Client: My target is an anti-sigma factor antagonist from Planctomycetota, with this sequence: MGSLTLTTRTEGNAVILTASGDVDLSGSPLLRQELKKHAGKKIVVDLSAVPYMDSSGLATLVEAMQTSRKGGGQLFLCALGDRVRSIFSIAKLESVFKIVPSVEAALAG

The starting design is a 64-residue minibinder: MSEEIVEKLLEKTKKFFKKQQKEDIERAAENLSEEEIERLIKRYDRAMERFYKLLEEVYKELLD

Here is the predicted structure of the unmutated complex.
Amino acid sequence: MGSLTLTTRTEGNAVILTASGDVDLSGSPLLRQELKKHAGKKIVVDLSAVPYMDSSGLATLVEAMQTSRKGGGQLFLCALGDRVRSIFSIAKLESVFKIVPSVEAALAG
Amino acid sequence: MSEEIVEKLLEKTKKFFKKQQKEDIERAAENLSEEEIERLIKRYDRAMERFYKLLEEVYKELLD
């Protein structure tokens, strides 16, 4: 059971959230809180250190994406590992999110 | 027409995530009392219902 930790930094107009650990039922509330703090901004979620995600994690990200679309913000997801990417594919969510290979790519958008 | 497609997508997605949820609950329940397990199951069920509701909205938008 990998507890989720989040770190936050700012680069220009973007807020970079770096997640480490599982984004699941126990970890998702932490992620939801951080995403809410920065609603309306450009948010980049670095998932490079996230080995596992469940429906709670996906729901949190979908919710943030919908808020972003309605509120004039942006949400980028980057560096998805194979297992996590597979979860997005199963749920048919890959095309719904701005998924890029790296934080650098997200900042360029 | 598009409601049928959304329903089929939801059913496929639900099947996968119900299996994942069952496995996660079994692992998490290993060291819990009956009361703690009941609360855990309810929390997972609530989260899953929220997820499916959000997915349905997304799928309808994709088909519009």
């Amino acid at each position: 059971m990998g507890s989720l930790t989040l770190t936050t930094r700012t680069e220009g107009n973007a807020v970079i959230l770096t997640a480490s650990g599982d984004v699941d039922l126990s970890g998702s509330p932490l992620l939801r809180q951080e995403l809410k703090k920065h609603a309306g901004k450009k948010i980049v979620v670095d998932l490079s250190a996230v080995p596992y995600m469940d429906s709670s994690g996906l729901a949190t990200l979908v919710e943030a994406m919908q808020t972003s679309r309605k509120g004039g913000g942006q949400l980028f997801l980057c560096a998805l590992g194979d297992r996590v990417r597979s979860i997005f594919s199963i749920a048919k969510l890959e095309s719904v999110f701005k998924i890029v290979p790296s934080v650098e790519a997200a900042l360029a958008g | 027409m598009s409601e049928e497609i959304v329903e089929k997508l939801l059913e496929k997605t639900k099947k996968f995530f119900k299996k994942q949820q069952k496995e996660d609950i079994e692992r998490a329940a290993e060291n819990l009392s009956e009361e703690e397990i009941e609360r855990l199951i309810k929390r997972y069920d609530r989260a899953m219902e929220r997820f499916y509701k959000l997915l349905e909205e997304v799928y309808k938008e994709l088909l519009d």

Where does it sit?

Consultant: Its two helices cover a largely helical patch of the target, including Leu58, Ala59, Val62, Ile87 and Ile90. Target loops add Leu25, Tyr52, Asp54 and Val96, among others. All structures and binding outcomes here come from prediction rather than measurement.

Client: Taking the best design so far as the baseline, is Arg43Phe/Arg50Ala a downgrade?

Consultant: Yes, a large predicted downgrade. In the binder's second helix, Arg43 hydrogen-bonds to the backbone of target Leu25, and Arg50 forms a salt bridge with target Glu63. Neither new residue keeps a steady contact, and binder Gln20 loses target Tyr52. The lost polar links probably matter, though I cannot separate the two replacements.

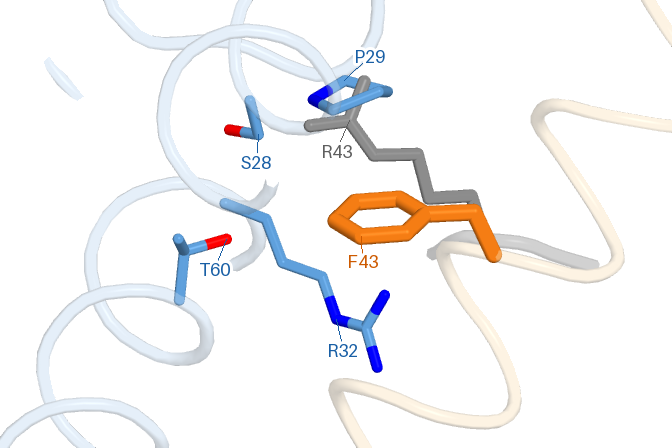
Arg43Phe near target Ser28, Pro29, Arg32 and Thr60, with the old binder overlaid on the new pose, the old side chain gray, the new one orange and target residues blue. Throughout, dashed lines are the polar contacts of just the one model drawn; the text counts only contacts that most of the models share.

Client: Would Leu62Asn be a gain or a loss?

Consultant: Neither, by prediction. Leu62, near the binder's C-terminus, rests against target Val96, which asparagine only grazes. The salt bridge from binder Glu61 to target Arg69 also goes, so this end seems to contribute little.

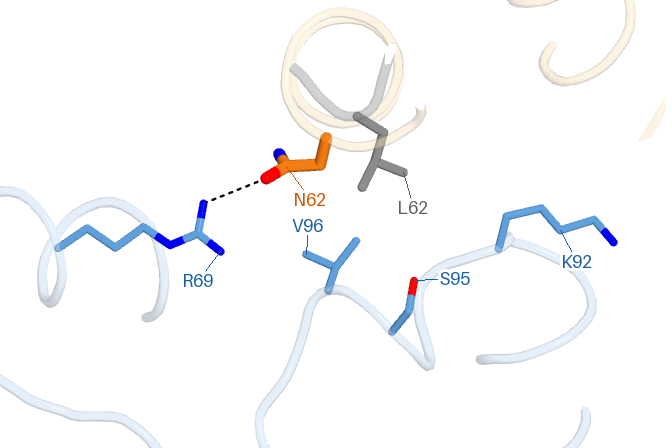
Leu62Asn with target Arg69, Lys92, Ser95 and Val96.

Client: How does Phe51Lys affect the thermodynamics of binding?

Consultant: Predicted favourability falls sharply. Phe51, in the middle of the second helix, nestles against target Ser55, Leu58 and Ala59. With lysine, no reliable placement of the binder emerges, plausibly because burying a charge there is costly.

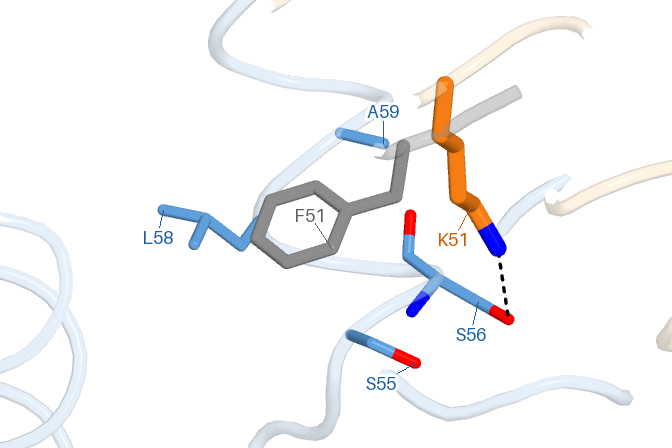
Phe51Lys with target Ser55, Ser56, Leu58 and Ala59.

Client: Is Phe51Tyr harmful or helpful?

Consultant: Very harmful, the prediction suggests. Again the binding arrangement becomes uncertain. Tyrosine adds only a hydroxyl, so I infer that the spot beside target Leu58 and Ala59 lacks either room or a partner for it.

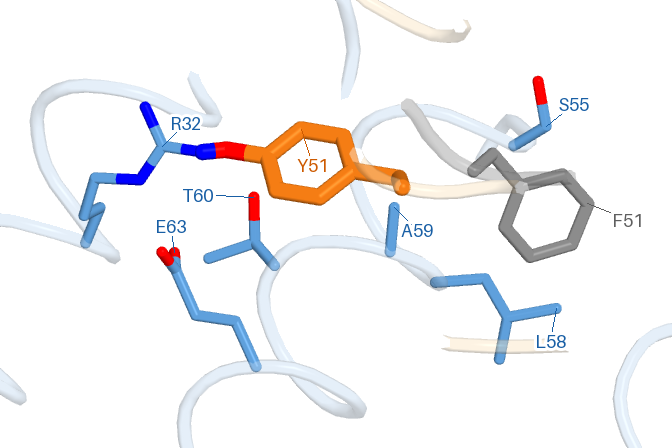
Phe51Tyr with target Ser55, Leu58, Ala59, Thr60 and Glu63.

Client: Is the Gln20His mutant worse than the baseline?

Consultant: Yes, it is predicted to be worse. Gln20, in the binder's first helix, lies against target Asp54 and hydrogen-bonds to target Tyr52 and the Met53 backbone. Histidine sustains none of this, perhaps because its ring cannot reproduce the reach and geometry of the amide.

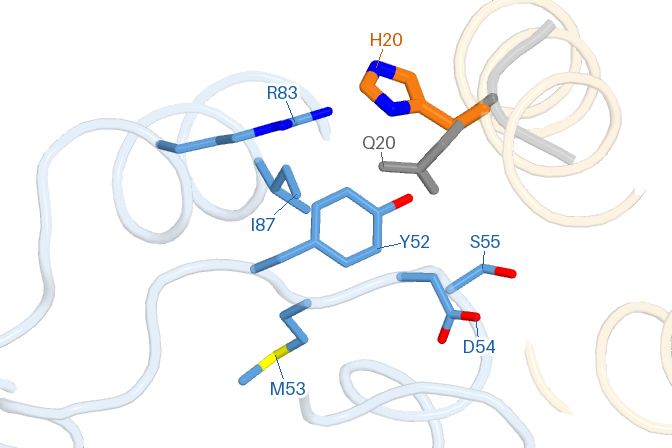
Gln20His with target Tyr52, Met53 and Asp54.

Client: My colleague thinks Glu3Asp/Glu57Lys binds more poorly. Is that true?

Consultant: No, predicted binding is comparable. Binder position 3 has no lasting target contact either way. In the second helix, Glu57 hydrogen-bonds to target Gln66, while lysine merely brushes it, so that bond looks dispensable.

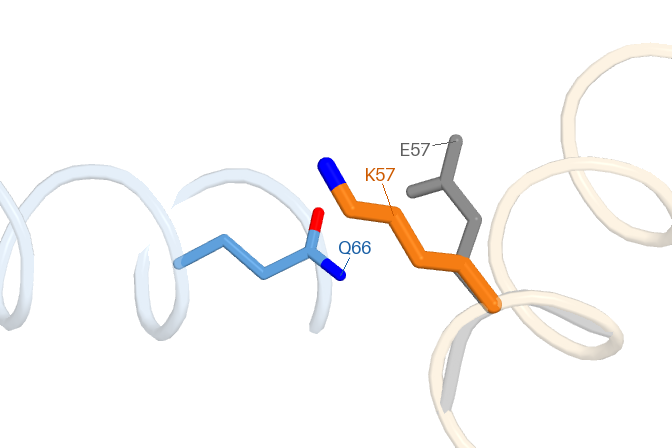
Glu57Lys with target Gln66.

Client: Should Arg50Tyr count as a downgrade?

Consultant: No, it is a predicted upgrade and becomes the baseline. Binder Arg50 pairs with target Glu63 but also sits near the positive target Arg32. Tyrosine lies against Glu63 and hydrogen-bonds to it, probably keeping a useful link while removing the repulsion.

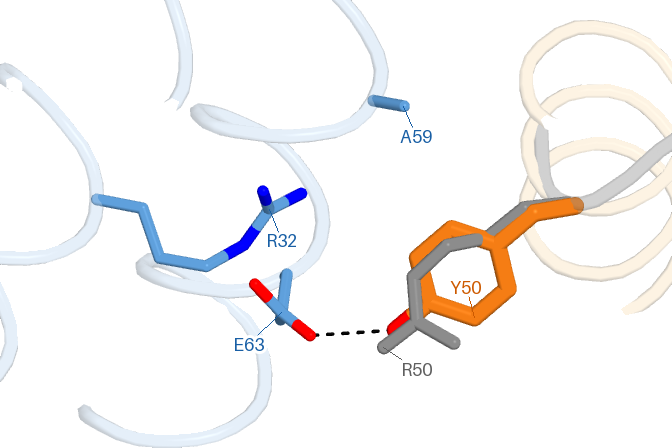
Arg50Tyr with target Arg32, Ala59 and Glu63.

Client: Is Phe51Leu a gain or a loss?

Consultant: A predicted gain, which we carry forward. Leucine touches the same target residues, Ser55, Leu58 and Ala59. Binder Phe17 and Ala47 pick up target Asp54 and Ser56 respectively, while binder Thr13 and Met48 lose packing and binder Lys12 approaches the like-charged target Lys92. Given the lysine and tyrosine results, a compact, nonpolar side chain seems to fit best.

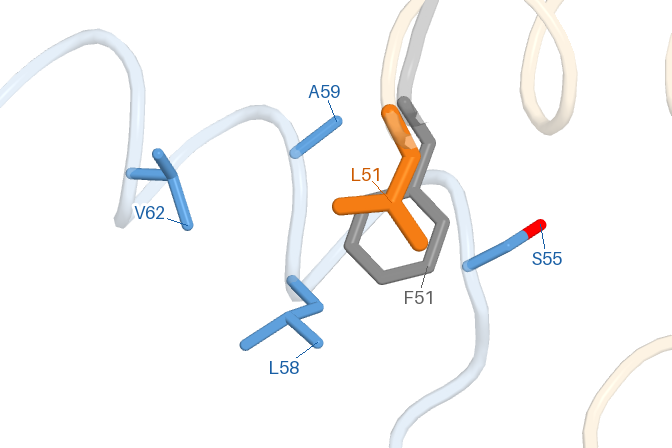
Phe51Leu with target Ser55, Leu58, Ala59 and Val62.

Client: What does Met48Asn do to the favourability of binding?

Consultant: It is essentially unaffected in the prediction. Met48, in the second helix, now only skims target Ser55. Asparagine hydrogen-bonds to that serine, and binder Tyr50 reaches target Ala59, but the new bond may just repay the cost of displacing water. We keep methionine.

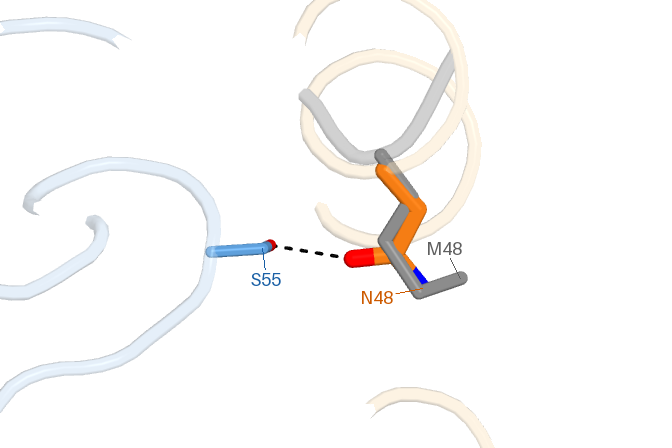
Met48Asn with target Ser55.

Client: Does Gln20Asn/Tyr44Gln harm or help?

Consultant: It harms predicted binding. The shorter Asn20 gives up target Tyr52, Met53 and Asp54 and scarcely reaches target Arg83. In the second helix, Gln44 keeps tyrosine's contact with target Leu25 and hydrogen-bonds to Asp54, while binder Asp24 gains a salt bridge to Arg83. The histidine result makes me suspect position 20, although this pair does not isolate it.

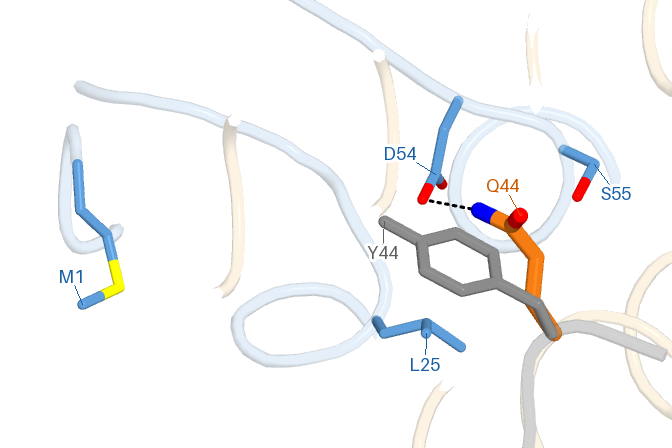
Tyr44Gln with target Leu25, Asp54 and Ser55.

Client: Is Leu9Gln/Gln20Asp worse at binding than the baseline?

Consultant: Yes, worse as modelled. In the first helix, Gln9 stays against target Lys92, as leucine does, and adds a hydrogen bond to the target's Ile90 backbone. Asp20 trades glutamine's contacts for a salt bridge with target Arg83. Losing the Tyr52 and Met53 links again seems the likeliest cause, though position 9 may contribute.

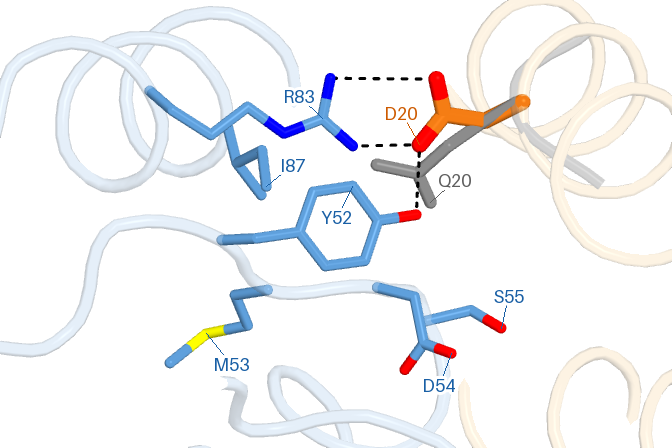
Gln20Asp with target Tyr52, Met53, Asp54 and Arg83.

Client: My colleague expects poorer binding from Leu40Tyr/Tyr44Ala. What is your opinion?

Consultant: I expect comparable binding. Ala44 largely gives up tyrosine's packing against target Leu25 and Asp54. One helical turn away, Tyr40 settles onto Leu25, which leucine hardly reaches, so one change may offset the other.

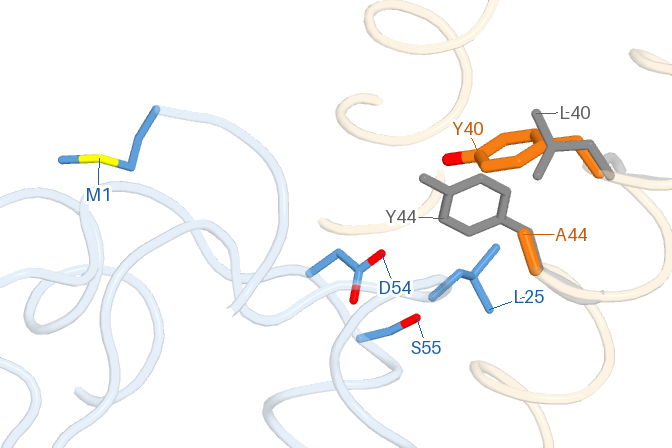
Leu40Tyr/Tyr44Ala with target Leu25, Asp54 and Ser55.

Client: Is Ala47Phe/Leu54Glu a downgrade from the baseline?

Consultant: Yes, a severe one in the prediction. Both sit in the second helix. Phe47 keeps alanine's contact with target Ser56 and adds target Leu25. Leu54 covers target Ala59, Val62 and Glu63, whereas glutamate retains only Val62. An acid probably suits neither that nonpolar surface nor nearby Glu63, but the bulky ring could share the blame.

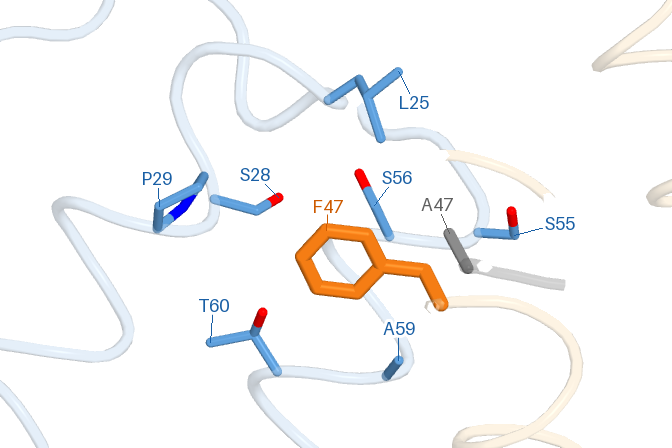
Ala47Phe with target Leu25, Ser55, Ser56 and Ala59.

Client: Would Glu57Asn bring a gain or a loss?

Consultant: Neither one is predicted. The hydrogen bond to target Gln66 fades to a faint touch, as with lysine, again suggesting that binder position 57 is tolerant.

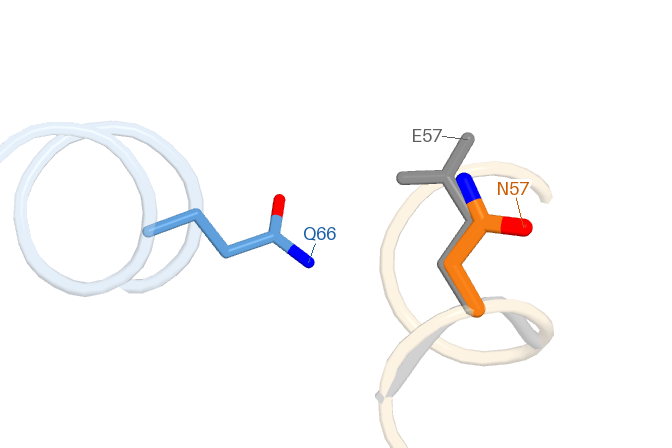
Glu57Asn with target Gln66.

Client: How is thermodynamic favourability affected by Gln21Ala/Tyr44Lys?

Consultant: It is predicted to rise, making this mutant the baseline. Position 21, in the first helix, has no steady target contact before or after. Lys44 still lies against target Leu25 and forms a salt bridge with target Asp54. Binder Tyr50 also gains target Ala59, and binder Lys12 no longer sits near target Lys92. The salt bridge is a plausible explanation, but neither replacement appears alone.

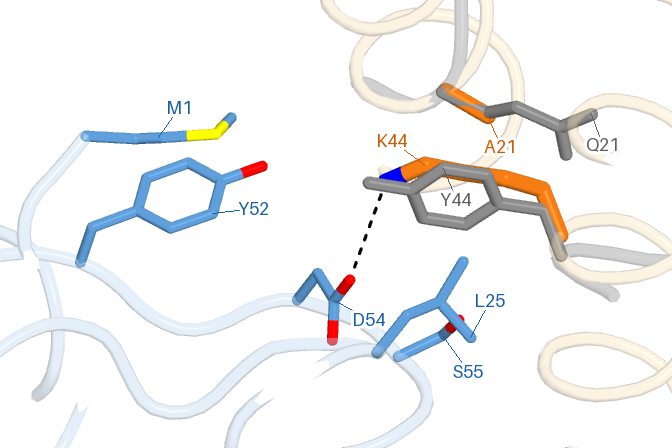
Gln21Ala/Tyr44Lys with target Leu25, Tyr52, Asp54 and Ser55.

Client: Is Ala47Gly/Leu54Glu harmful or helpful?

Consultant: Very harmful, according to the prediction. Gly47 nearly loses target Ser56 and may loosen the helix, while Glu54 again keeps only target Val62. Both mutants carrying Leu54Glu fare badly, which points to the glutamate, although each also changes position 47.

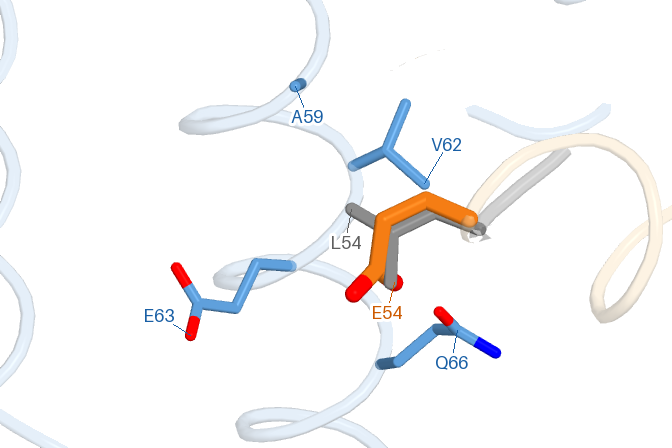
Leu54Glu with target Ala59, Val62, Glu63 and Gln66.

Client: Which design comes out best overall?

Consultant: The one carrying Gln21Ala/Tyr44Lys/Arg50Tyr/Phe51Leu, with a confidently modelled interface and far better predicted binding than the start. Its sequence is: MSEEIVEKLLEKTKKFFKKQAKEDIERAAENLSEEEIERLIKRKDRAMEYLYKLLEEVYKELLD

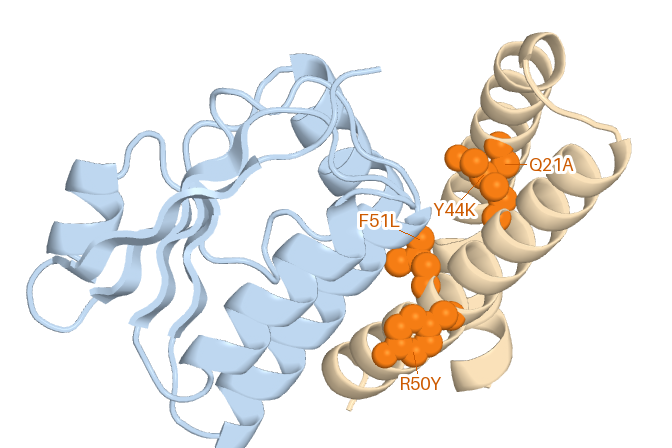
The whole final complex, with the target pale blue, the binder pale orange and side chains that differ from the start as orange spheres.

Client: So what does this target want from a binder?

Consultant: The predictions favor a nonpolar core, with binder Leu51 against target Leu58 and Ala59, and probably binder Leu54 against target Ala59 and Val62. Binder Phe16 and Phe17 both meet target Ile87, though their importance is untested.

Around that core, they favor Gln20 reaching the target's Met53 backbone, an uncharged Tyr50 bonding to target Glu63, and apparently Lys44 pairing with target Asp54. Binder positions 48, 57 and 62 tolerate the polar replacements tried.

They disfavor lysine or tyrosine at binder position 51, swapping out Gln20, removing Arg43 and Arg50 together as in Arg43Phe/Arg50Ala, and probably an acid at position 54. A new hydrogen bond or salt bridge is no guarantee of a predicted gain, especially when it displaces existing contacts.